Antibody Fv variants against an Azospirillum carrier domain-containing protein

The target, a carrier domain-containing protein from an unclassified Azospirillum: MAVIRQVEAAIRTALFDPDILVDEQTTAADVDGWDSLSHVRIILEIEKRLGISIDGSEASYVKTVGELVDLIGRILSRSGKVIQR

The starting Fv: VH: QVQLVESGGGVVQPGRSLRLSCAASGFTFSSTQMHWVRQAPGKGLEWVAVISSKGSYKYYADSVKGRFTISRDNSKNTLYLQMNSLRAEDTAVYYCARADYSNSLTPPGLDIWGQGTMVTVSS VL: DIQMTQSPSTLSASVGDRVTITCRASQSIYIFLAWYQQKPGKAPKLLIYKASNLQSGVPLRFSGSGSGTEFTLTISSLQPDDFATYYCQQAVGKYTFGQGTKVEIK

Here is the predicted structure of the unmutated complex.
């Protein structure tokens, strides 16, 4: 499954909303309830789903879902995993 | 000009209700997370409540939970605080404030504040 | 709940001094900390967001640092306009403020 779809699933889980849709241009303003608290839950859910560790400081500076996907891709690449955006 | 203006404060007896309003102008209100923050005379800041940009998520300080309700009407660019069962310890200046998401997946802090409206609860 | 403890509660300093205010969280808040300045009779003003990012229009003598549980606001050379009360605020859950630090100019 592409990384962006895994991120979407994590957002749906963290916000308790199965209907959330995201694309690479999506910002927190586009997703109701995305705040600092839910951001932490989203990151934890991504870590769980992908079996990776994400630096919370680094994740907090990304501006869009696309940038978050790029960050995750860099982490997966360091672990030698095949990346599909 | 970016602006937030609170209204609806006043003097009321304990047990009564008040509804505060916060009128927003000069920015896209529906893209912002909104907060209420209060300050009792001579005291520090106390966070009261937050509402997400579309209103689906609301959180409250324990001191007001069950008595206060935050809401918004994005078609009127207005934030509200319904305050029920008021107590003397609710006496404070009430500020509304925004957090703007436009450049981050997380809000950058409360960058715009109103000047506050005074609520006095006394018998 | 996350408790925020500022130190000191009151600080006296001279114009030109380097001033440091510390904020400690009872558990990790990552970088989700903001600093505000408040003058008597005025609304608070955002200085620093996400621990270290300077808000637009804030003088460069202000800086923030820290992550996790320990955070610092620094004023590199105190000016007369910096007489105020300073608050930290965590933004992970329930958005609690520290108790405030009053900076008094000698």
């Amino acid at each position: 499954m592409a990384v962006i779809r895994q991120v979407e699933a994590a957002i749906r889980t963290a916000l308790f909303d199965p209907d959330i849709l995201v694309d690479e241009q999506t910002t927190a303003a586009d997703v109701d309830g995305w705040d600092s608290l839910s951001h932490v839950r989203i990151i934890l859910e991504i870590e769980k789903r992908l079996g990776i560790s994400i630096d919370g400081s680094e994740a907090s500076y990304v501006k869009t879902v696309g940038e978050l996907v790029d960050l995750i891709g860099r982490i997966l690449s360091r672990s030698g995993k095949v990346i599909q955006r | 000009q970016v602006q937030l203006v609170e209204s609806g404060g006043g003097v009321v007896q304990p047990g009564r209700s008040l509804r505060l309003s916060c009128a927003a102008s000069g920015f896209t209100f529906s893209s912002t997370q909104m907060h209420w923050v209060r300050q009792a005379p001579g005291k520090g800041l106390e966070w009261v409540a937050v509402i997400s940009s579309k209103g689906s998520y609301k959180y409250y300080a324990d001191s007001v939970k069950g008595r206060f309700t935050i809401s918004r009407d994005n078609s009127k660019n207005t934030l509200y605080l319904q305050m029920n069962s008021l107590r003397a310890e609710d006496t404070a200046v009430y500020y509304c404030a925004r957090a703007d998401y436009s450049n981050s997946l997380t809000p950058p802090g409360l960058d715009i504040w109103g000047q506050g409206t005074m609520v006095t609860v006394s018998s | 709940d996350i408790q925020m403890t500022q130190s000191p509660s009151t600080l006296s300093a001279s114009v030109g001094d380097r001033v440091t205010i510390t904020c400690r969280a009872s558990q990790s808040i990552y970088i989700f900390l903001a600093w505000y300045q408040q003058k008597p009779g005025k609304a608070p003003k955002l200085l620093i967001y996400k621990a270290s990012n300077l808000q637009s229009g804030v003088p460069l003598r202000f800086s923030g640092s820290g992550s996790g549980t320990e955070f610092t606001l620094t004023i590199s050379s105190l000016q007369p306009d910096d007489f105020a009360t300073y608050y930290c605020q965590q933004a992970v859950g329930k958005y609690t403020f520290g108790q405030g630090t009053k900076v008094e100019i000698k």

The site includes target L15, a stretch from T26 to V40 with an acidic loop around D32, and a patch from S57 to V65. At the start, heavy-chain CDR-H2 surrounds target D32, CDR-H3 lies against target W34 and V62, and the light chain covers target S36, L37 and S60. Numbering is sequential along each chain. All structures and binding effects here are computed, not measured in a laboratory.

The first variant combines heavy-chain S52D, Y101F and L105Y, and predicted binding is much weaker than the start's. No reliable pose emerges. D52 would put a negative charge beside target D32, F101 lacks the hydroxyl that probably bonds to target W34's backbone, and Y105 may crowd the leucine's niche by target W34 and V62.

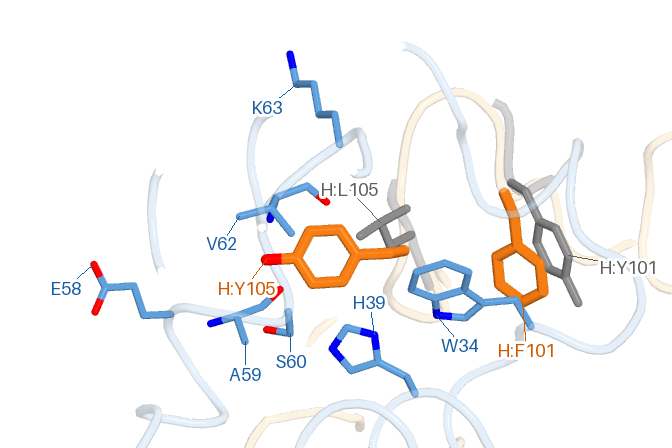
Heavy-chain L105Y and Y101F are laid onto the earlier pose near target W34, H39 and V62, with old side chains gray, new ones orange and target residues blue. In every panel, a dashed line is a polar contact in that particular model; only those that persist from model to model count as bonds in the text.

Heavy-chain N103F with P107I has a strongly negative predicted effect. N103 only grazes target K63, while P107 rests on target D35. The variant's placement is uncertain, but losing the proline may loosen CDR-H3.

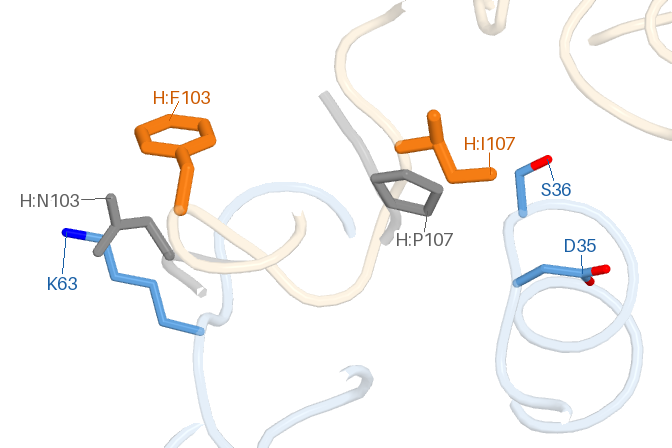
Heavy-chain P107I and N103F are shown with target D35, S36 and K63.

With light-chain F32Y and V92L, predicted affinity increases. Y32 stays against target S36 and S60 but leaves H39. The longer L92 packs against target S36 and L37, where valine offered only a backbone hydrogen bond. Heavy-chain T106 also reaches target S36, and this added packing may outweigh the lost bond from light-chain Y95 to target D35. The variant becomes the running best.

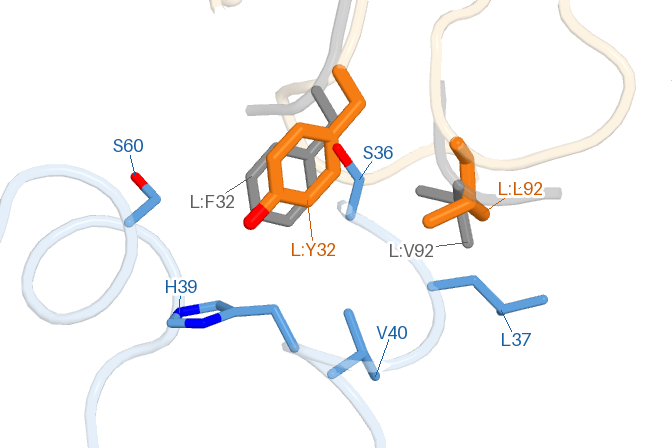
Light-chain F32Y and V92L are shown with target S36, L37, H39 and S60.

Light-chain I29V with I31V is predicted to be helpful. Position 29 has no lasting target contact either way, and position 31 goes from lying against target S60 and Y61 to merely brushing S57 and S60. The contacts do not explain the gain. Both valines carry forward.

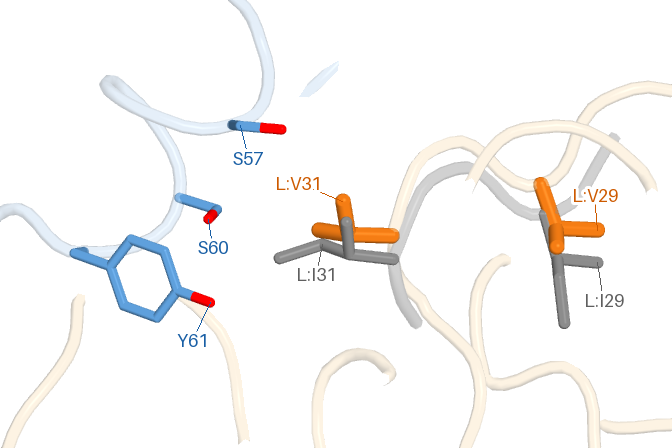
Light-chain I31V and I29V are shown with target S57, S60 and Y61.

Heavy-chain S52Y with L105H is far inferior by the score. Y52 trades the serine's hydrogen bond to target D32 for one to D35, and heavy-chain S53 also loses a bond to D32. H105 gives up target T27, K63 and T64 and the backbone pairing with V62, suggesting that a polar ring fits this niche less well than leucine.

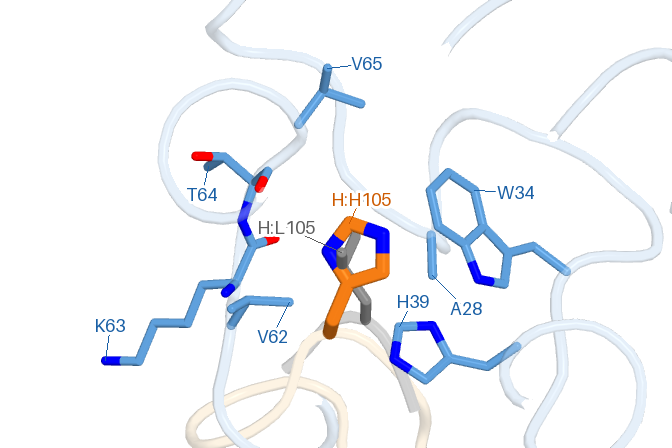
Heavy-chain L105H is shown with target A28, W34, H39 and V62.

For heavy-chain Y57G and T106N, predicted affinity decreases sharply, and the model cannot settle on a pose. Glycine removes a ring that covers target L15, D32 and G33 and bonds to L15's backbone. Asparagine may also fit poorly where T106 touches target S36 and H39 and bonds to S60's backbone.

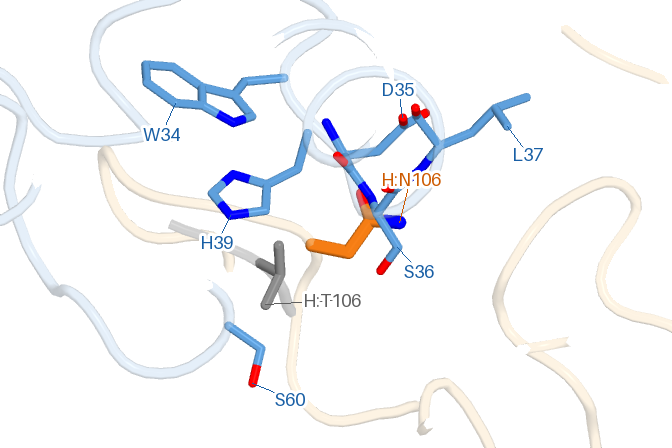
Heavy-chain T106N is laid onto the earlier pose near target S36, H39 and S60.

Heavy-chain S52D, G55S and Y101R are together predicted to be very harmful, with no dependable pose. Aspartate again risks repelling target D32, serine may constrain the CDR-H2 turn beside it, and arginine replaces the ring lying against target A28 and W34.

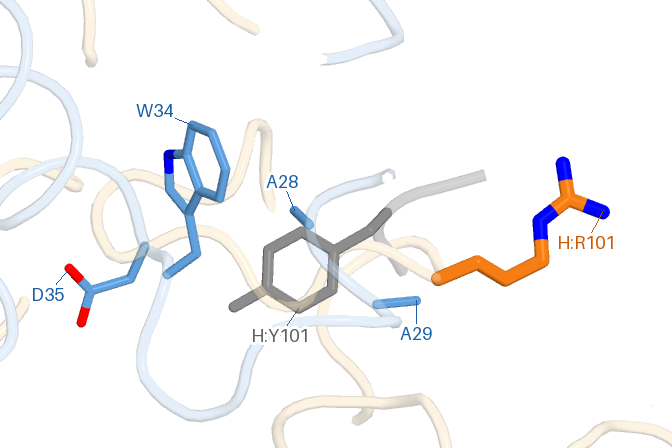
Heavy-chain Y101R is laid onto the earlier pose near target A28, A29 and W34.

Predicted binding is far weaker with heavy-chain Y57K and light-chain L92D, and the complex is poorly defined. Lysine might seem suited to target D32, but it lacks the flat ring that covers D32 and G33. Aspartate puts a charge where leucine meets nonpolar target L37.

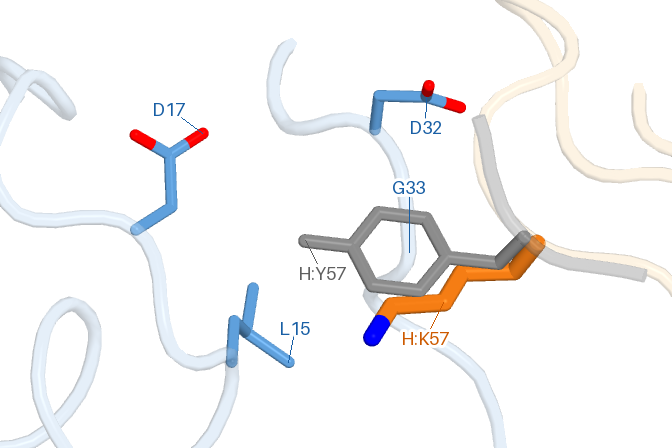
Heavy-chain Y57K is shown with target L15, D17, D32 and G33.

Heavy-chain S53R and K54R with light-chain N53S make predicted binding stronger. R53 gives up the serine's side-chain bond to target D32 but keeps the backbone one, bonds to the backbones of target A28 and V31, and packs against A28 and A29. R54 adds target A29's backbone to the lysine's bond with D30's. Arginine's reach and multiple hydrogen-bond donors plausibly suit these carbonyls. Light-chain S53 still bonds to target Y61, with less packing. All three enter the running best.

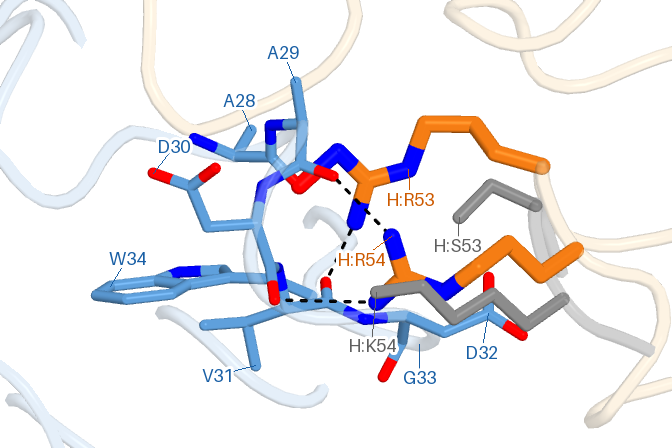
Heavy-chain S53R and K54R are shown with target A28 through W34.

The predicted effect of heavy-chain N103D and light-chain Y32G is strongly negative, leaving no trustworthy pose. Aspartate could pair with target K63, which N103 now touches, but glycine removes a whole ring from target S36, V40 and S60, plausibly the greater cost.

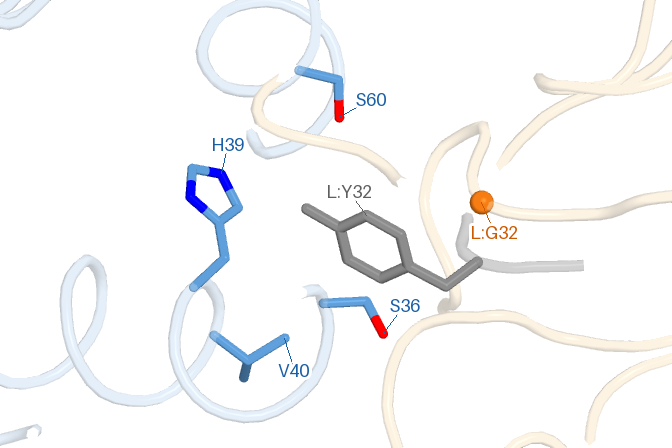
Light-chain Y32G is shown with target S36, H39, V40 and S60.

With heavy-chain Q33G, Y101W and N103T, predicted affinity decreases greatly and the docking is unresolved. Q33 only skims target D35, and N103 rests on target K63. Tryptophan probably cannot reproduce Y101's bond to target W34's backbone, though its share of the loss is unknown.

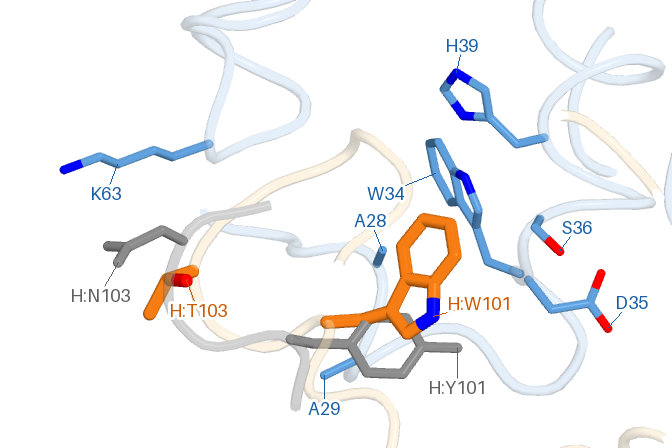
Heavy-chain Y101W and N103T are shown with target A28, W34 and K63.

Heavy-chain S52I with S104T is predicted to be very harmful. Again no firm pose results. Isoleucine has no hydroxyl for target D32, and threonine's extra methyl may disturb S104's bond to target S60's backbone.

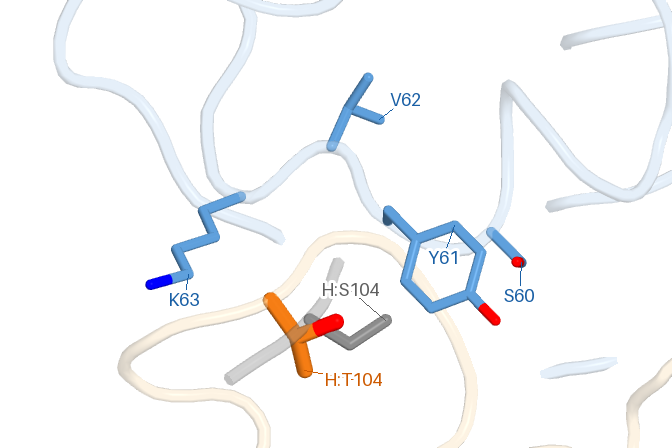
Heavy-chain S104T is shown with target S60, Y61, V62 and K63.

Reverting with heavy-chain R54K and light-chain Y32F makes predicted binding weaker. K54 keeps target D32 but loses the bonds to the A29 and D30 backbones. F32 leaves target S60, and heavy-chain T106 leaves target S36. A new bond from heavy-chain R53 to target D32's backbone apparently does not compensate.

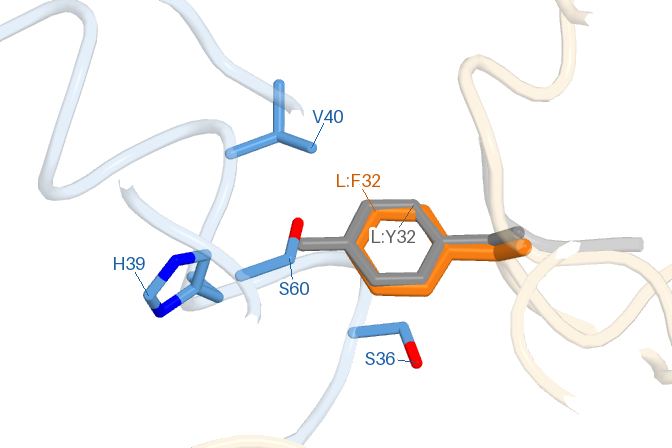
Light-chain Y32F is shown with target S36, H39, V40 and S60.

Heavy-chain Y57F with light-chain K50R and S53L is much inferior by the score. F57 still covers target D32 and G33 but has no hydroxyl for L15's backbone. R50 keeps its bond to target S60's backbone, yet both light-chain positions lose their bonds to target Y61. These lost polar contacts are a likely cause.

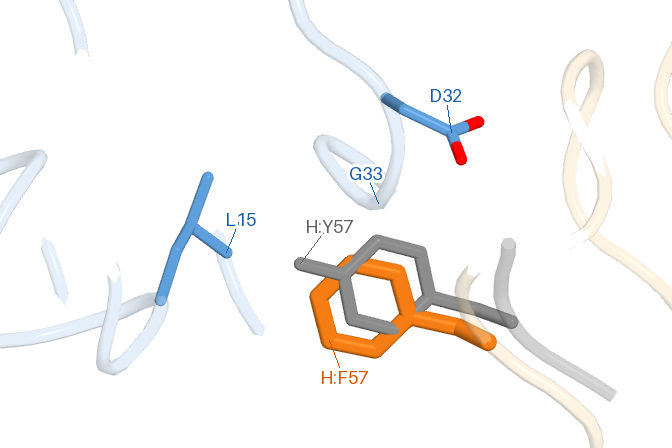
Heavy-chain Y57F is shown with target L15, D32 and G33.

Predicted affinity decreases steeply with heavy-chain Y57V and light-chain L92F. V57 touches only target G33, losing D32 and the bond to L15. F92 keeps its packing and backbone pairing with target L37 but exchanges S36 for V40, so the larger ring may sit differently from leucine.

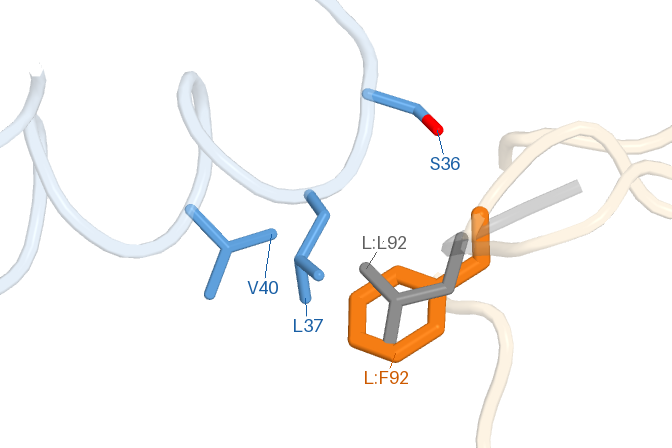
Light-chain L92F is shown with target S36, L37 and V40.

Heavy-chain R53N with S104T has a large negative predicted effect. The shorter N53 bonds to target A29's backbone but loses A28 and V31. T104 leaves target S60 for a backbone pairing with A28, and heavy-chain Y101 loses its bond to target W34. CDR-H3 seems to shift, and new heavy-chain contacts from Q33 and Y59 to target W34, D35 and L37 do not make up for it.

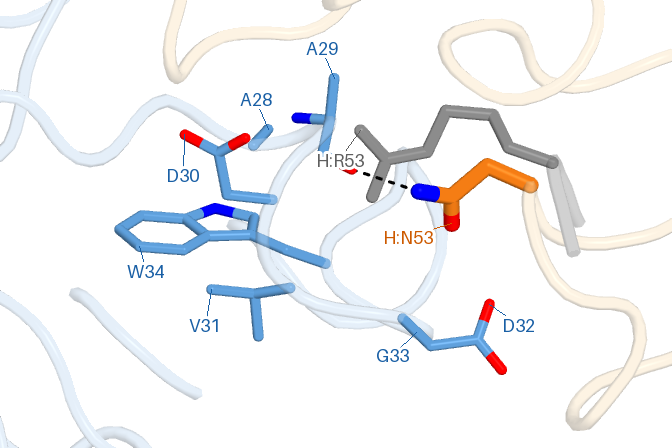
Heavy-chain R53N is shown with target A28 through W34.

With heavy-chain R54H and S56H, predicted binding is much weaker and the pose is indeterminate. Histidine lacks arginine's reach toward target A29 and D30, and a ring at 56 may crowd target D32, which the serine holds by both side chain and backbone.

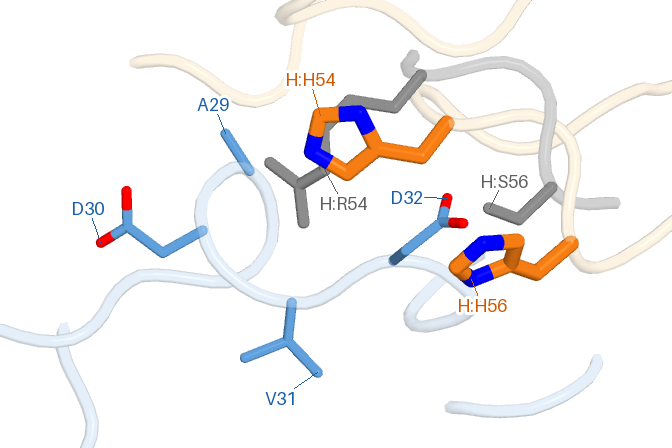
Heavy-chain R54H and S56H are shown with target A29, D30, V31 and D32.

The overall best carries heavy-chain S53R and K54R and light-chain I29V, I31V, F32Y, N53S and V92L. Its predicted binding is far stronger than the start's, with moderate confidence in the interface.

Its sequence: VH: QVQLVESGGGVVQPGRSLRLSCAASGFTFSSTQMHWVRQAPGKGLEWVAVISRRGSYKYYADSVKGRFTISRDNSKNTLYLQMNSLRAEDTAVYYCARADYSNSLTPPGLDIWGQGTMVTVSS VL: DIQMTQSPSTLSASVGDRVTITCRASQSVYVYLAWYQQKPGKAPKLLIYKASSLQSGVPLRFSGSGSGTEFTLTISSLQPDDFATYYCQQALGKYTFGQGTKVEIK

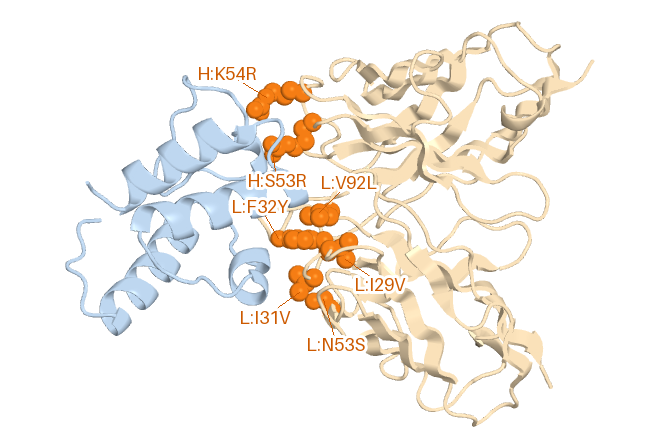
The final complex shows the target in pale blue, the binder in pale orange and the changed side chains as orange spheres.

Every variant changes several residues, so preferences at single positions are inferences. Around target D32, the predictions favor small hydroxyl side chains at heavy-chain 52 and 56, arginines at 53 and 54 for the nearby backbone carbonyls, and tyrosine at 57 to cover the loop and bond to target L15. In CDR-H3 they favor keeping Y101 and L105 against target W34, S104 and T106 at target S60, and P107 on target D35. In the light chain they favor Y32 and L92 over target S36 to V40, and hydrogen-bonding K50 and S53 beside target Y61. They disfavor acidic or bulky residues at heavy-chain 52, rings at 105, charge against target L37, and stripping the interface tyrosines of their rings or hydroxyls.